A threonine on a short helical stretch of phosphoribosyl-AMP cyclohydrolase sat at the centre of the site, cupped by the loops and framework of a nanobody. Around it the target presented a tryptophan, histidines and charged side chains of both signs. All structures and effects on binding described here came from computation, and none was measured.

Target sequence: MKPNFSKGLLPAVVIEEGTKEVLMLAYMNEEAYEKTLKTKRTWFYSRSRRSLWNKGETSGHVQHVQSLYLDCDQDAIVVFVKQVGPACHTGEKTCFHYKII

Starting nanobody: QVQLQESGGGLVQAGGSLRLSCTTSGRTSTIGYLSWFRQAPGEEREFVGAISAARGRTDYADSVKGRFTISRDNAKNTFYLQMNSLKTEDTAVYYCAAEAYVSDSSSEYENYWGQGTQVTVSS

The predicted pose of the binder on its target:
Amino acid sequence: MKPNFSKGLLPAVVIEEGTKEVLMLAYMNEEAYEKTLKTKRTWFYSRSRRSLWNKGETSGHVQHVQSLYLDCDQDAIVVFVKQVGPACHTGEKTCFHYKII
Amino acid sequence: QVQLQESGGGLVQAGGSLRLSCTTSGRTSTIGYLSWFRQAPGEEREFVGAISAARGRTDYADSVKGRFTISRDNAKNTFYLQMNSLKTEDTAVYYCAAEAYVSDSSSEYENYWGQGTQVTVSS
């Protein structure tokens, strides 16, 4: 069973193992997905840069993959990780730290 | 684009101190984290520490906690690694690195690396 990349990039929701907190949202192409499985580190794809990027490569705030799920239509990805340090570049644990309601 | 240039490496006696500098240029306002890594011959590159651009929060590898300090000077676009109580096992090429966000996407980042500066700690 594989993600359906036929229409382009898929959203990948990154969740902290244990707490179930949503840490961040990013996107994968097929190469990023395969590198994520192989290395057990999260890899994503940037359309603006047309390149892969590995979360925490230069900050040290890496994400160790514990499990990975596809949604029922295989067009979205959920990744459970052990997060080293804060997930957000603001220094916060999660990128979803601005409460609206 | 972000450019990084390290300086300040050299030879120092064990127990001594050394301060490395990393000068940043280009689109420096997109930087979220500034980091130091090191690589000894035959070893993988090792995280040393990082400082967040927004709040100046630092974190360090356990092997250097209490001995190394990261600070920055925004007026000079420079950040520093102050290394105290140096040990022979601190001998390595030290790299500065940056994690910068893509300005048209808040969820995408690019990684930049300096060329490295050699630190040699003699007994």

Residues are numbered sequentially along each chain, not by an antibody convention. The central threonine, Thr58, met the nanobody's Ser35 in CDR1, Ala97, Ala98 and Asn111 in CDR3, and Phe37 and Trp113 in the framework. Each candidate was made from the best design so far, called the baseline, and compared with it.

## Candidate 1: position 107

S107K, in CDR3, weakened predicted binding. The serine had only grazed the target's Leu25, Ala26 and Trp53, and with lysine the complex could not be modelled reliably. A long, positively charged side chain may have been ill suited to this largely nonpolar patch. The starting design remained the baseline.

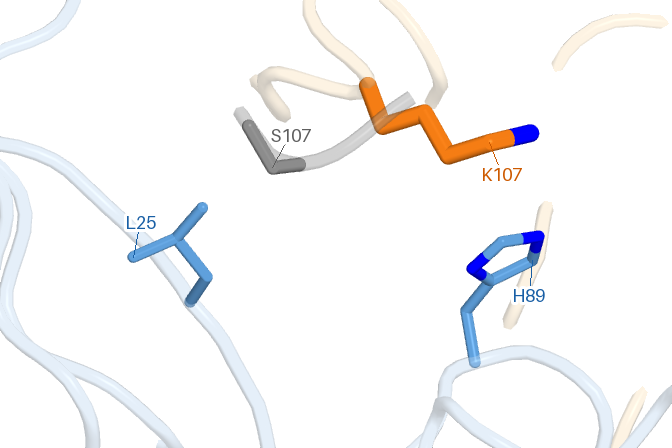
S107K is shown near target Leu25 and His89, with the old side chain in gray, the new one in orange and target residues in blue. Dashes in these pictures mark polar contacts in a single prediction; a bond that most other predictions lack is treated as absent in the text.

## Candidate 2: positions 32 and 33

G32N+Y33D, in CDR1, gave a predicted loss and was dropped. Tyr33 had rested against the target's Ser59, His61 and His89, while Gly32 made only glancing contact with that last histidine. The candidate had no dependable pose. Trading a broad aromatic face for a small carboxylate plausibly removed useful packing, although the asparagine may have contributed.

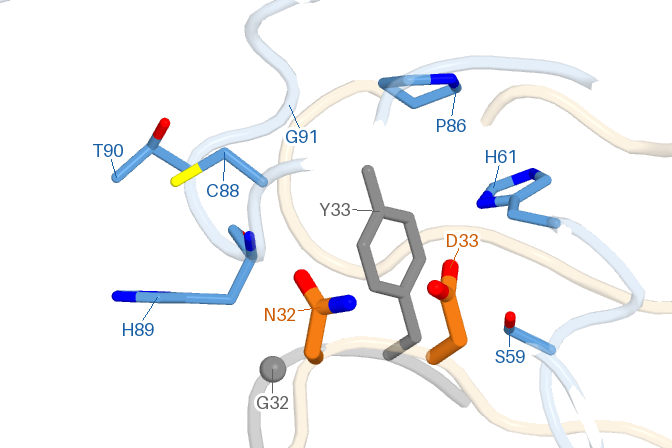
G32N+Y33D is shown with target residues including Ser59, His61 and His89.

## Candidate 3: positions 97 and 110

Predicted binding was weaker with A97S+E110D, both in CDR3, and the baseline stood. Ala97 had packed against target Thr58, and Glu110 had formed a salt bridge with target Arg49. The new arrangement was too uncertain to interpret. Serine added polarity at a close contact and aspartate shortened the reach of the charge, and either could have been responsible.

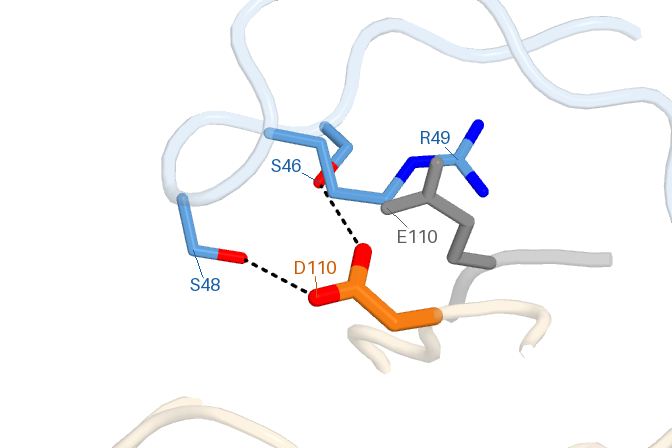
E110D is shown beside target Ser46, Ser48 and Arg49.

## Candidate 4: position 97

A97F produced a large predicted loss and was discarded. The alanine's methyl group had lain directly against target Thr58, whereas the phenylalanine variant could not be placed with confidence. The likely explanation was crowding, since a benzyl group would compete for the space that received the threonine.

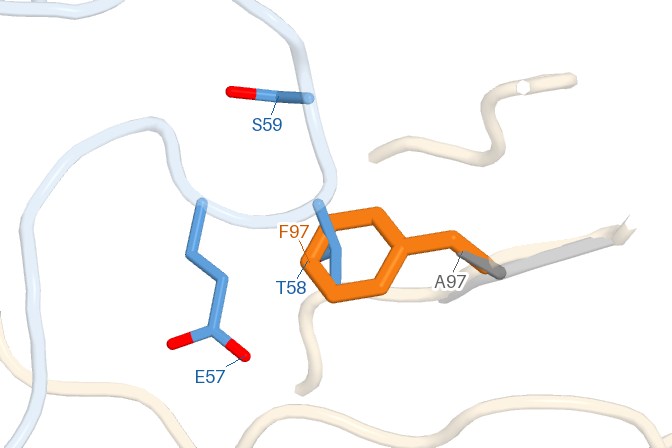
A97F, laid onto the baseline's pose, is shown with target Glu57, Thr58 and Ser59.

## Candidate 5: positions 35 and 99

With S35T+E99L, predicted binding was much weaker, and neither substitution was kept. Ser35 had hydrogen-bonded to the backbone of target Thr58, and Glu99 in CDR3 had leaned on target Ser59. No trustworthy geometry emerged for the pair. An added methyl at 35 might have disturbed the hydrogen bond, or leucine might have matched its polar surroundings poorly.

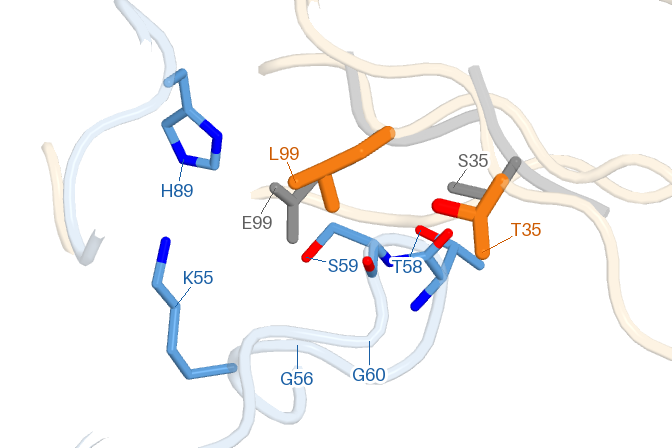
S35T+E99L, laid onto the baseline's pose, is shown with target residues including Lys55, Thr58, Ser59 and His89.

## Candidate 6: position 109

Y109E, in CDR3, brought a large predicted gain. The tyrosine had packed against the target's Trp53 and His89 and hydrogen-bonded to the latter. Glutamate kept contact with Trp53, lay along target Lys55 and formed a salt bridge with it. It also hydrogen-bonded to the backbone of target Gly56 and, through its own backbone, to target Arg49. Nearby, the nanobody's Glu108 gained packing against Trp53, while its Tyr33 lost packing against His89.

The gain probably reflected better complementarity: glutamate's methylene groups could still cover part of the indole ring, while its carboxylate paired with a positive charge that tyrosine had left unused. This candidate became the baseline.

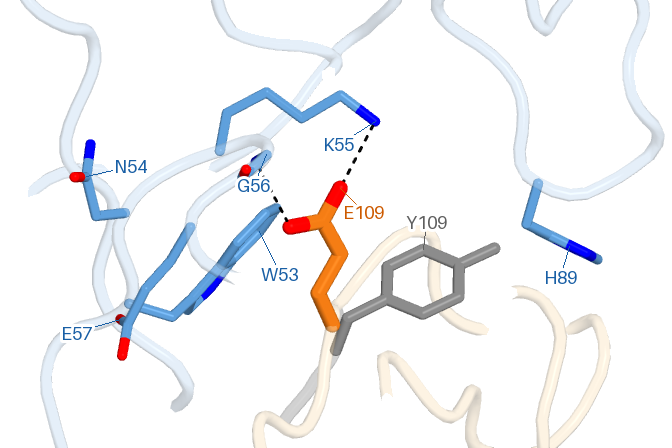
Y109E is shown with target residues including Trp53, Lys55, Gly56 and His89.

## Candidate 7: positions 35 and 109

S35L+E109D sharply weakened predicted binding and was set aside. The model did not settle on a credible complex, so only the former contacts offered clues. Leucine lacked the hydroxyl with which Ser35 had reached the backbone of target Thr58. Aspartate preserved the charge of Glu109 but may have been too short to engage the target's Trp53, Lys55 and Gly56 together.

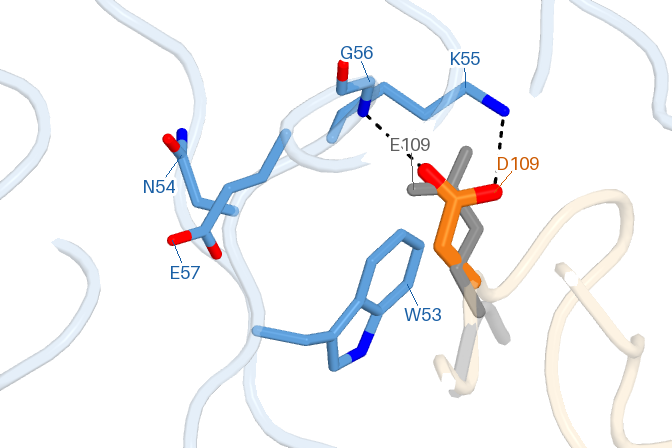
E109D is shown against the target segment from Trp53 to Glu57.

## Candidate 8: positions 108 and 110

A large predicted loss followed E108Y+E110D in CDR3, leaving the baseline unchanged. Glu108 had hydrogen-bonded to the target's Ser46 and Ser48. Tyrosine kept only the Ser48 bond, although it packed against target Ser46, Arg49 and Trp53. Asp110 retained the salt bridge to Arg49.

Elsewhere, the nanobody's Ser107 lost a hydrogen bond to the backbone of target Leu25, and its Glu109 lost the backbone bond to Arg49. New contacts from Tyr33 to target His89 and from Asp59 to target His61 evidently did not compensate. The pair appeared to disturb the polar network along CDR3.

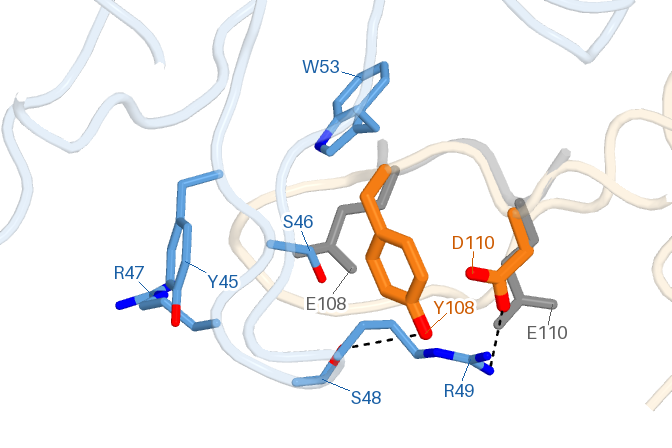
E108Y+E110D is shown with target residues including Ser46, Ser48, Arg49 and Trp53.

## Candidate 9: positions 32 and 52

G32S+S52N strengthened predicted binding. Neither Gly32 in CDR1 nor Ser52 in CDR2 had been in persistent contact with the target. Now Ser32 rested against target His89, and Asn52 hydrogen-bonded to that residue's backbone. The nanobody's Asp59 also gained a hydrogen bond to target His61, while its Glu99 lost packing against target Ser59.

Modestly longer side chains seemed to close a gap around His89, though their separate contributions were unknown. Both were carried into the new baseline.

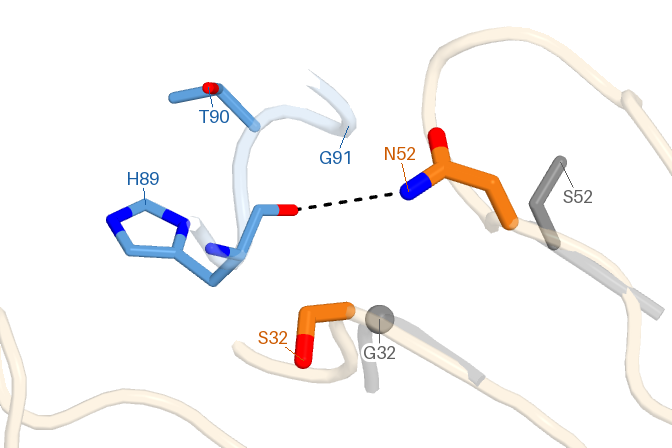
G32S+S52N is shown beside target His89, Thr90 and Gly91.

## Candidate 10: positions 32 and 107

S32Q+S107Y led to a predicted loss and was not retained. Gln32 touched target His89 as serine had, but the nanobody's Asn52 lost its bond to that histidine's backbone. Tyr107 exchanged serine's hydrogen bond to the backbone of target Leu25 for packing against target Met24, Leu25 and Cys95. The added surface apparently did not repay the lost hydrogen bonds.

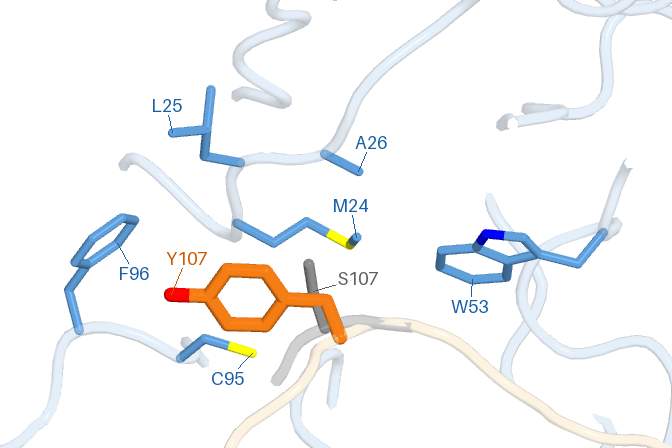
S107Y is shown with target residues including Met24, Leu25, Trp53 and Cys95.

## Candidate 11: positions 35 and 110

Predicted binding was far weaker for S35N+E110Q, and the baseline held. Asn35 kept the bond to the backbone of target Thr58 and added further hydrogen bonding and packing there. However, the backbones of the nanobody's Ala98 and Glu99 lost their bonds to the same threonine, suggesting that the larger side chain had displaced it from CDR3. Gln110 still lay against target Arg49 but offered no opposing charge, another possible cost.

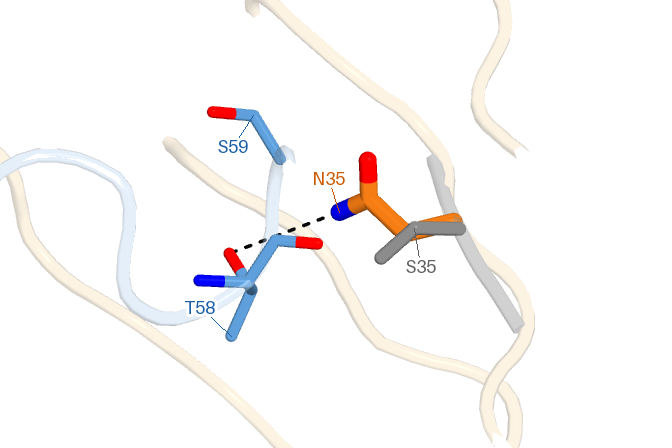
S35N is shown beside target Thr58 and Ser59.

## Candidate 12: position 97

A97T left predicted binding about the same. Threonine preserved alanine's packing against target Thr58 and added a hydrogen bond to its backbone, while the nanobody's Glu99 lost its own backbone bond to that residue. One bond may simply have replaced another. The baseline kept alanine.

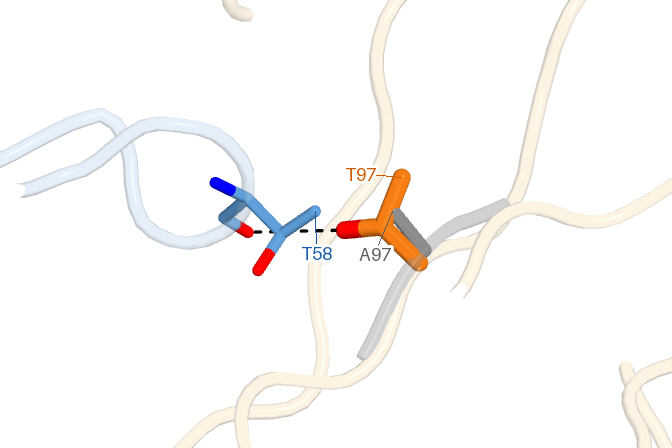
A97T is shown against target Thr58.

## Candidate 13: position 102

V102L, in CDR3, made no appreciable difference to predicted binding. Valine had just brushed target Ser48, whereas leucine reached target Arg49. Packing against a flexible, charged side chain perhaps offered little benefit, and valine stayed.

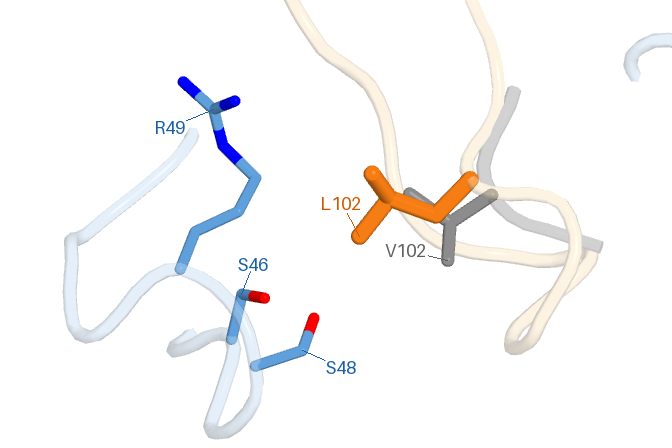
V102L is shown near target Ser46, Ser48 and Arg49.

## Candidate 14: positions 30 and 109

T30S+E109Y resulted in a predicted loss and was dropped. Position 30 in CDR1 had no lasting target contact with either side chain. Tyr109 returned to the target's Trp53 and His89, hydrogen-bonding to the histidine's backbone but giving up glutamate's links to target Arg49, Lys55 and Gly56. The nanobody's Glu99 regained packing against target Ser59. In light of candidate 6, removal of Glu109 was the likelier cause.

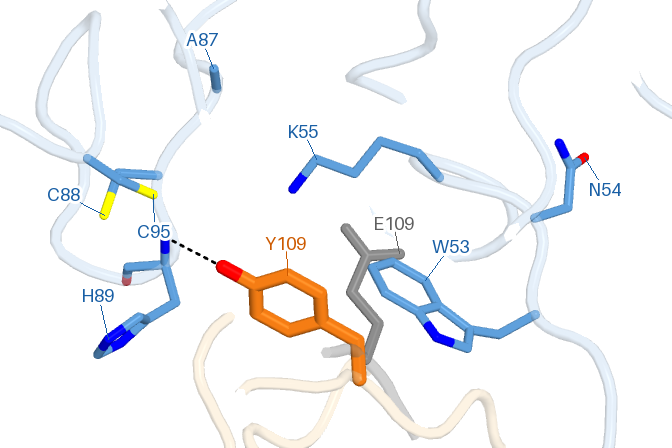
E109Y is shown with target residues including Trp53, Lys55 and His89.

## Candidate 15: position 107

With S107I, predicted binding was essentially unchanged, so serine remained. Isoleucine gave up the hydrogen bond to the backbone of target Leu25 and settled against target Trp53 and Cys95. The neighbouring nanobody residue, Ser106, gained packing and a backbone hydrogen bond with target His89. These contacts seemed to offset the lost bond, suggesting that added bulk alone did not explain the earlier result with lysine.

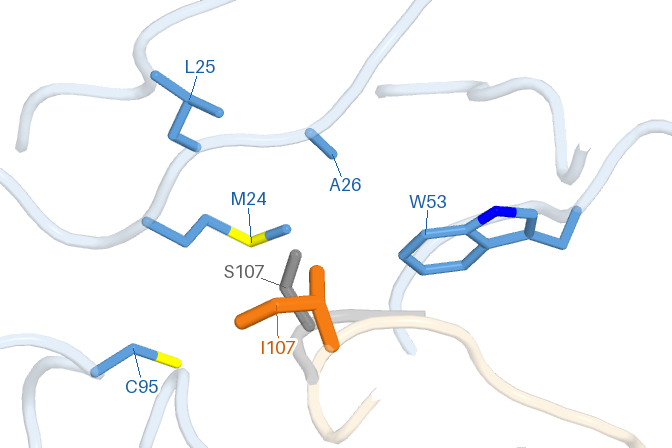
S107I is shown with target Met24, Leu25, Ala26, Trp53 and Cys95.

## Candidate 16: positions 99 and 111

E99Q+N111H, in CDR3, yielded a predicted gain and became the baseline. Gln99 reproduced glutamate's backbone hydrogen bond to target Thr58 and its bond to target Ser59. Like asparagine, His111 packed against the target's Glu57 and Thr58 and hydrogen-bonded to the threonine, but it exchanged a bond to Glu57 for one to the backbone of target Asn54.

The imidazole's longer reach may have helped, as may the removal of a charge that had no salt-bridge partner on the target. Neither substitution was tested alone.

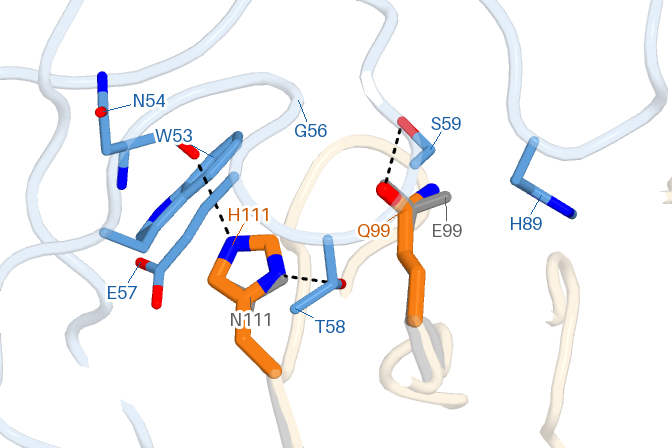
E99Q+N111H is shown with target residues including Asn54, Glu57, Thr58 and Ser59.

## Candidate 17: positions 32 and 106

S32K+S106G made predicted binding weaker and was not adopted. Lys32 lay against target His89, as serine had. In CDR3, Gly106 lost serine's faint contact with that histidine, and Glu108 gained a hydrogen bond to target Ser48. These small differences did not explain the loss.

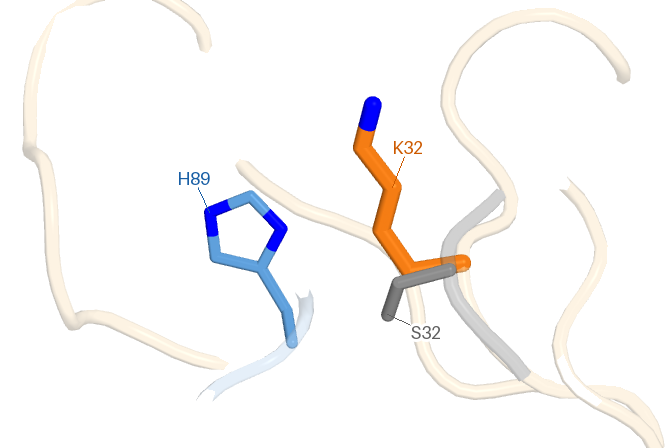
S32K is shown beside target His89.

## The resulting design and the site's preferences

Candidate 16 was the best overall. It carried G32S+S52N+E99Q+Y109E+N111H, had a confidently modelled interface and showed a large predicted gain over the start.

Final nanobody: QVQLQESGGGLVQAGGSLRLSCTTSGRTSTISYLSWFRQAPGEEREFVGAINAARGRTDYADSVKGRFTISRDNAKNTFYLQMNSLKTEDTAVYYCAAQAYVSDSSSEEEHYWGQGTQVTVSS

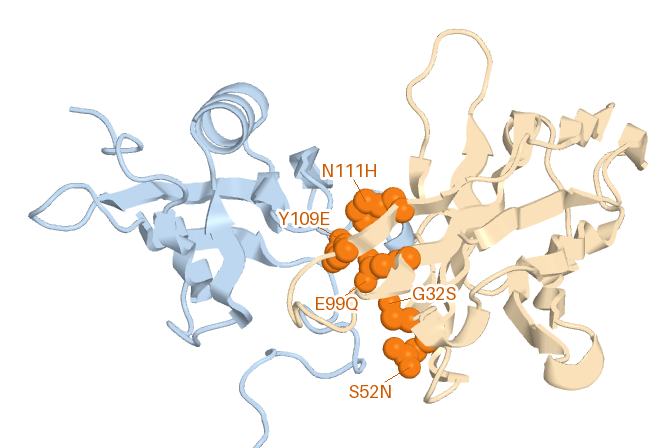
The final complex is shown with the target in pale blue, the nanobody in pale orange and the side chains that differ from the start as orange spheres.

The predictions favored a close fit around the target's Glu57, Thr58 and Ser59. On the nanobody, this meant serine at 35 and a small residue, alanine or threonine, at 97, bordered by the aromatic Tyr33, Phe37, Phe47 and Trp113. Backbone hydrogen bonds from positions 98 and 99, with the polar pair Gln99 and His111, completed the enclosure.

Along the target's Ser46, Arg49, Trp53 and Lys55, the preferred partners were glutamates at nanobody positions 108 to 110. The evidence was clearest at 109, where one side chain combined packing with a salt bridge. Target His89 was best served by the compact polar pair Ser32 and Asn52, while the nanobody's unvaried Arg55 and Asp59 met target Glu92 and His61, respectively. Leucine at 102 and isoleucine at 107 were tolerated without predicted benefit.

The predictions argued directly against phenylalanine at nanobody position 97 and lysine at 107. Less certainly, because the substitutions came in pairs, they disfavored replacing Ser35 or Tyr33, placing a long side chain at 32, and shortening or neutralizing the run of glutamates. Added contacts generally brought no predicted gain when they displaced existing hydrogen bonds to either partner's backbone.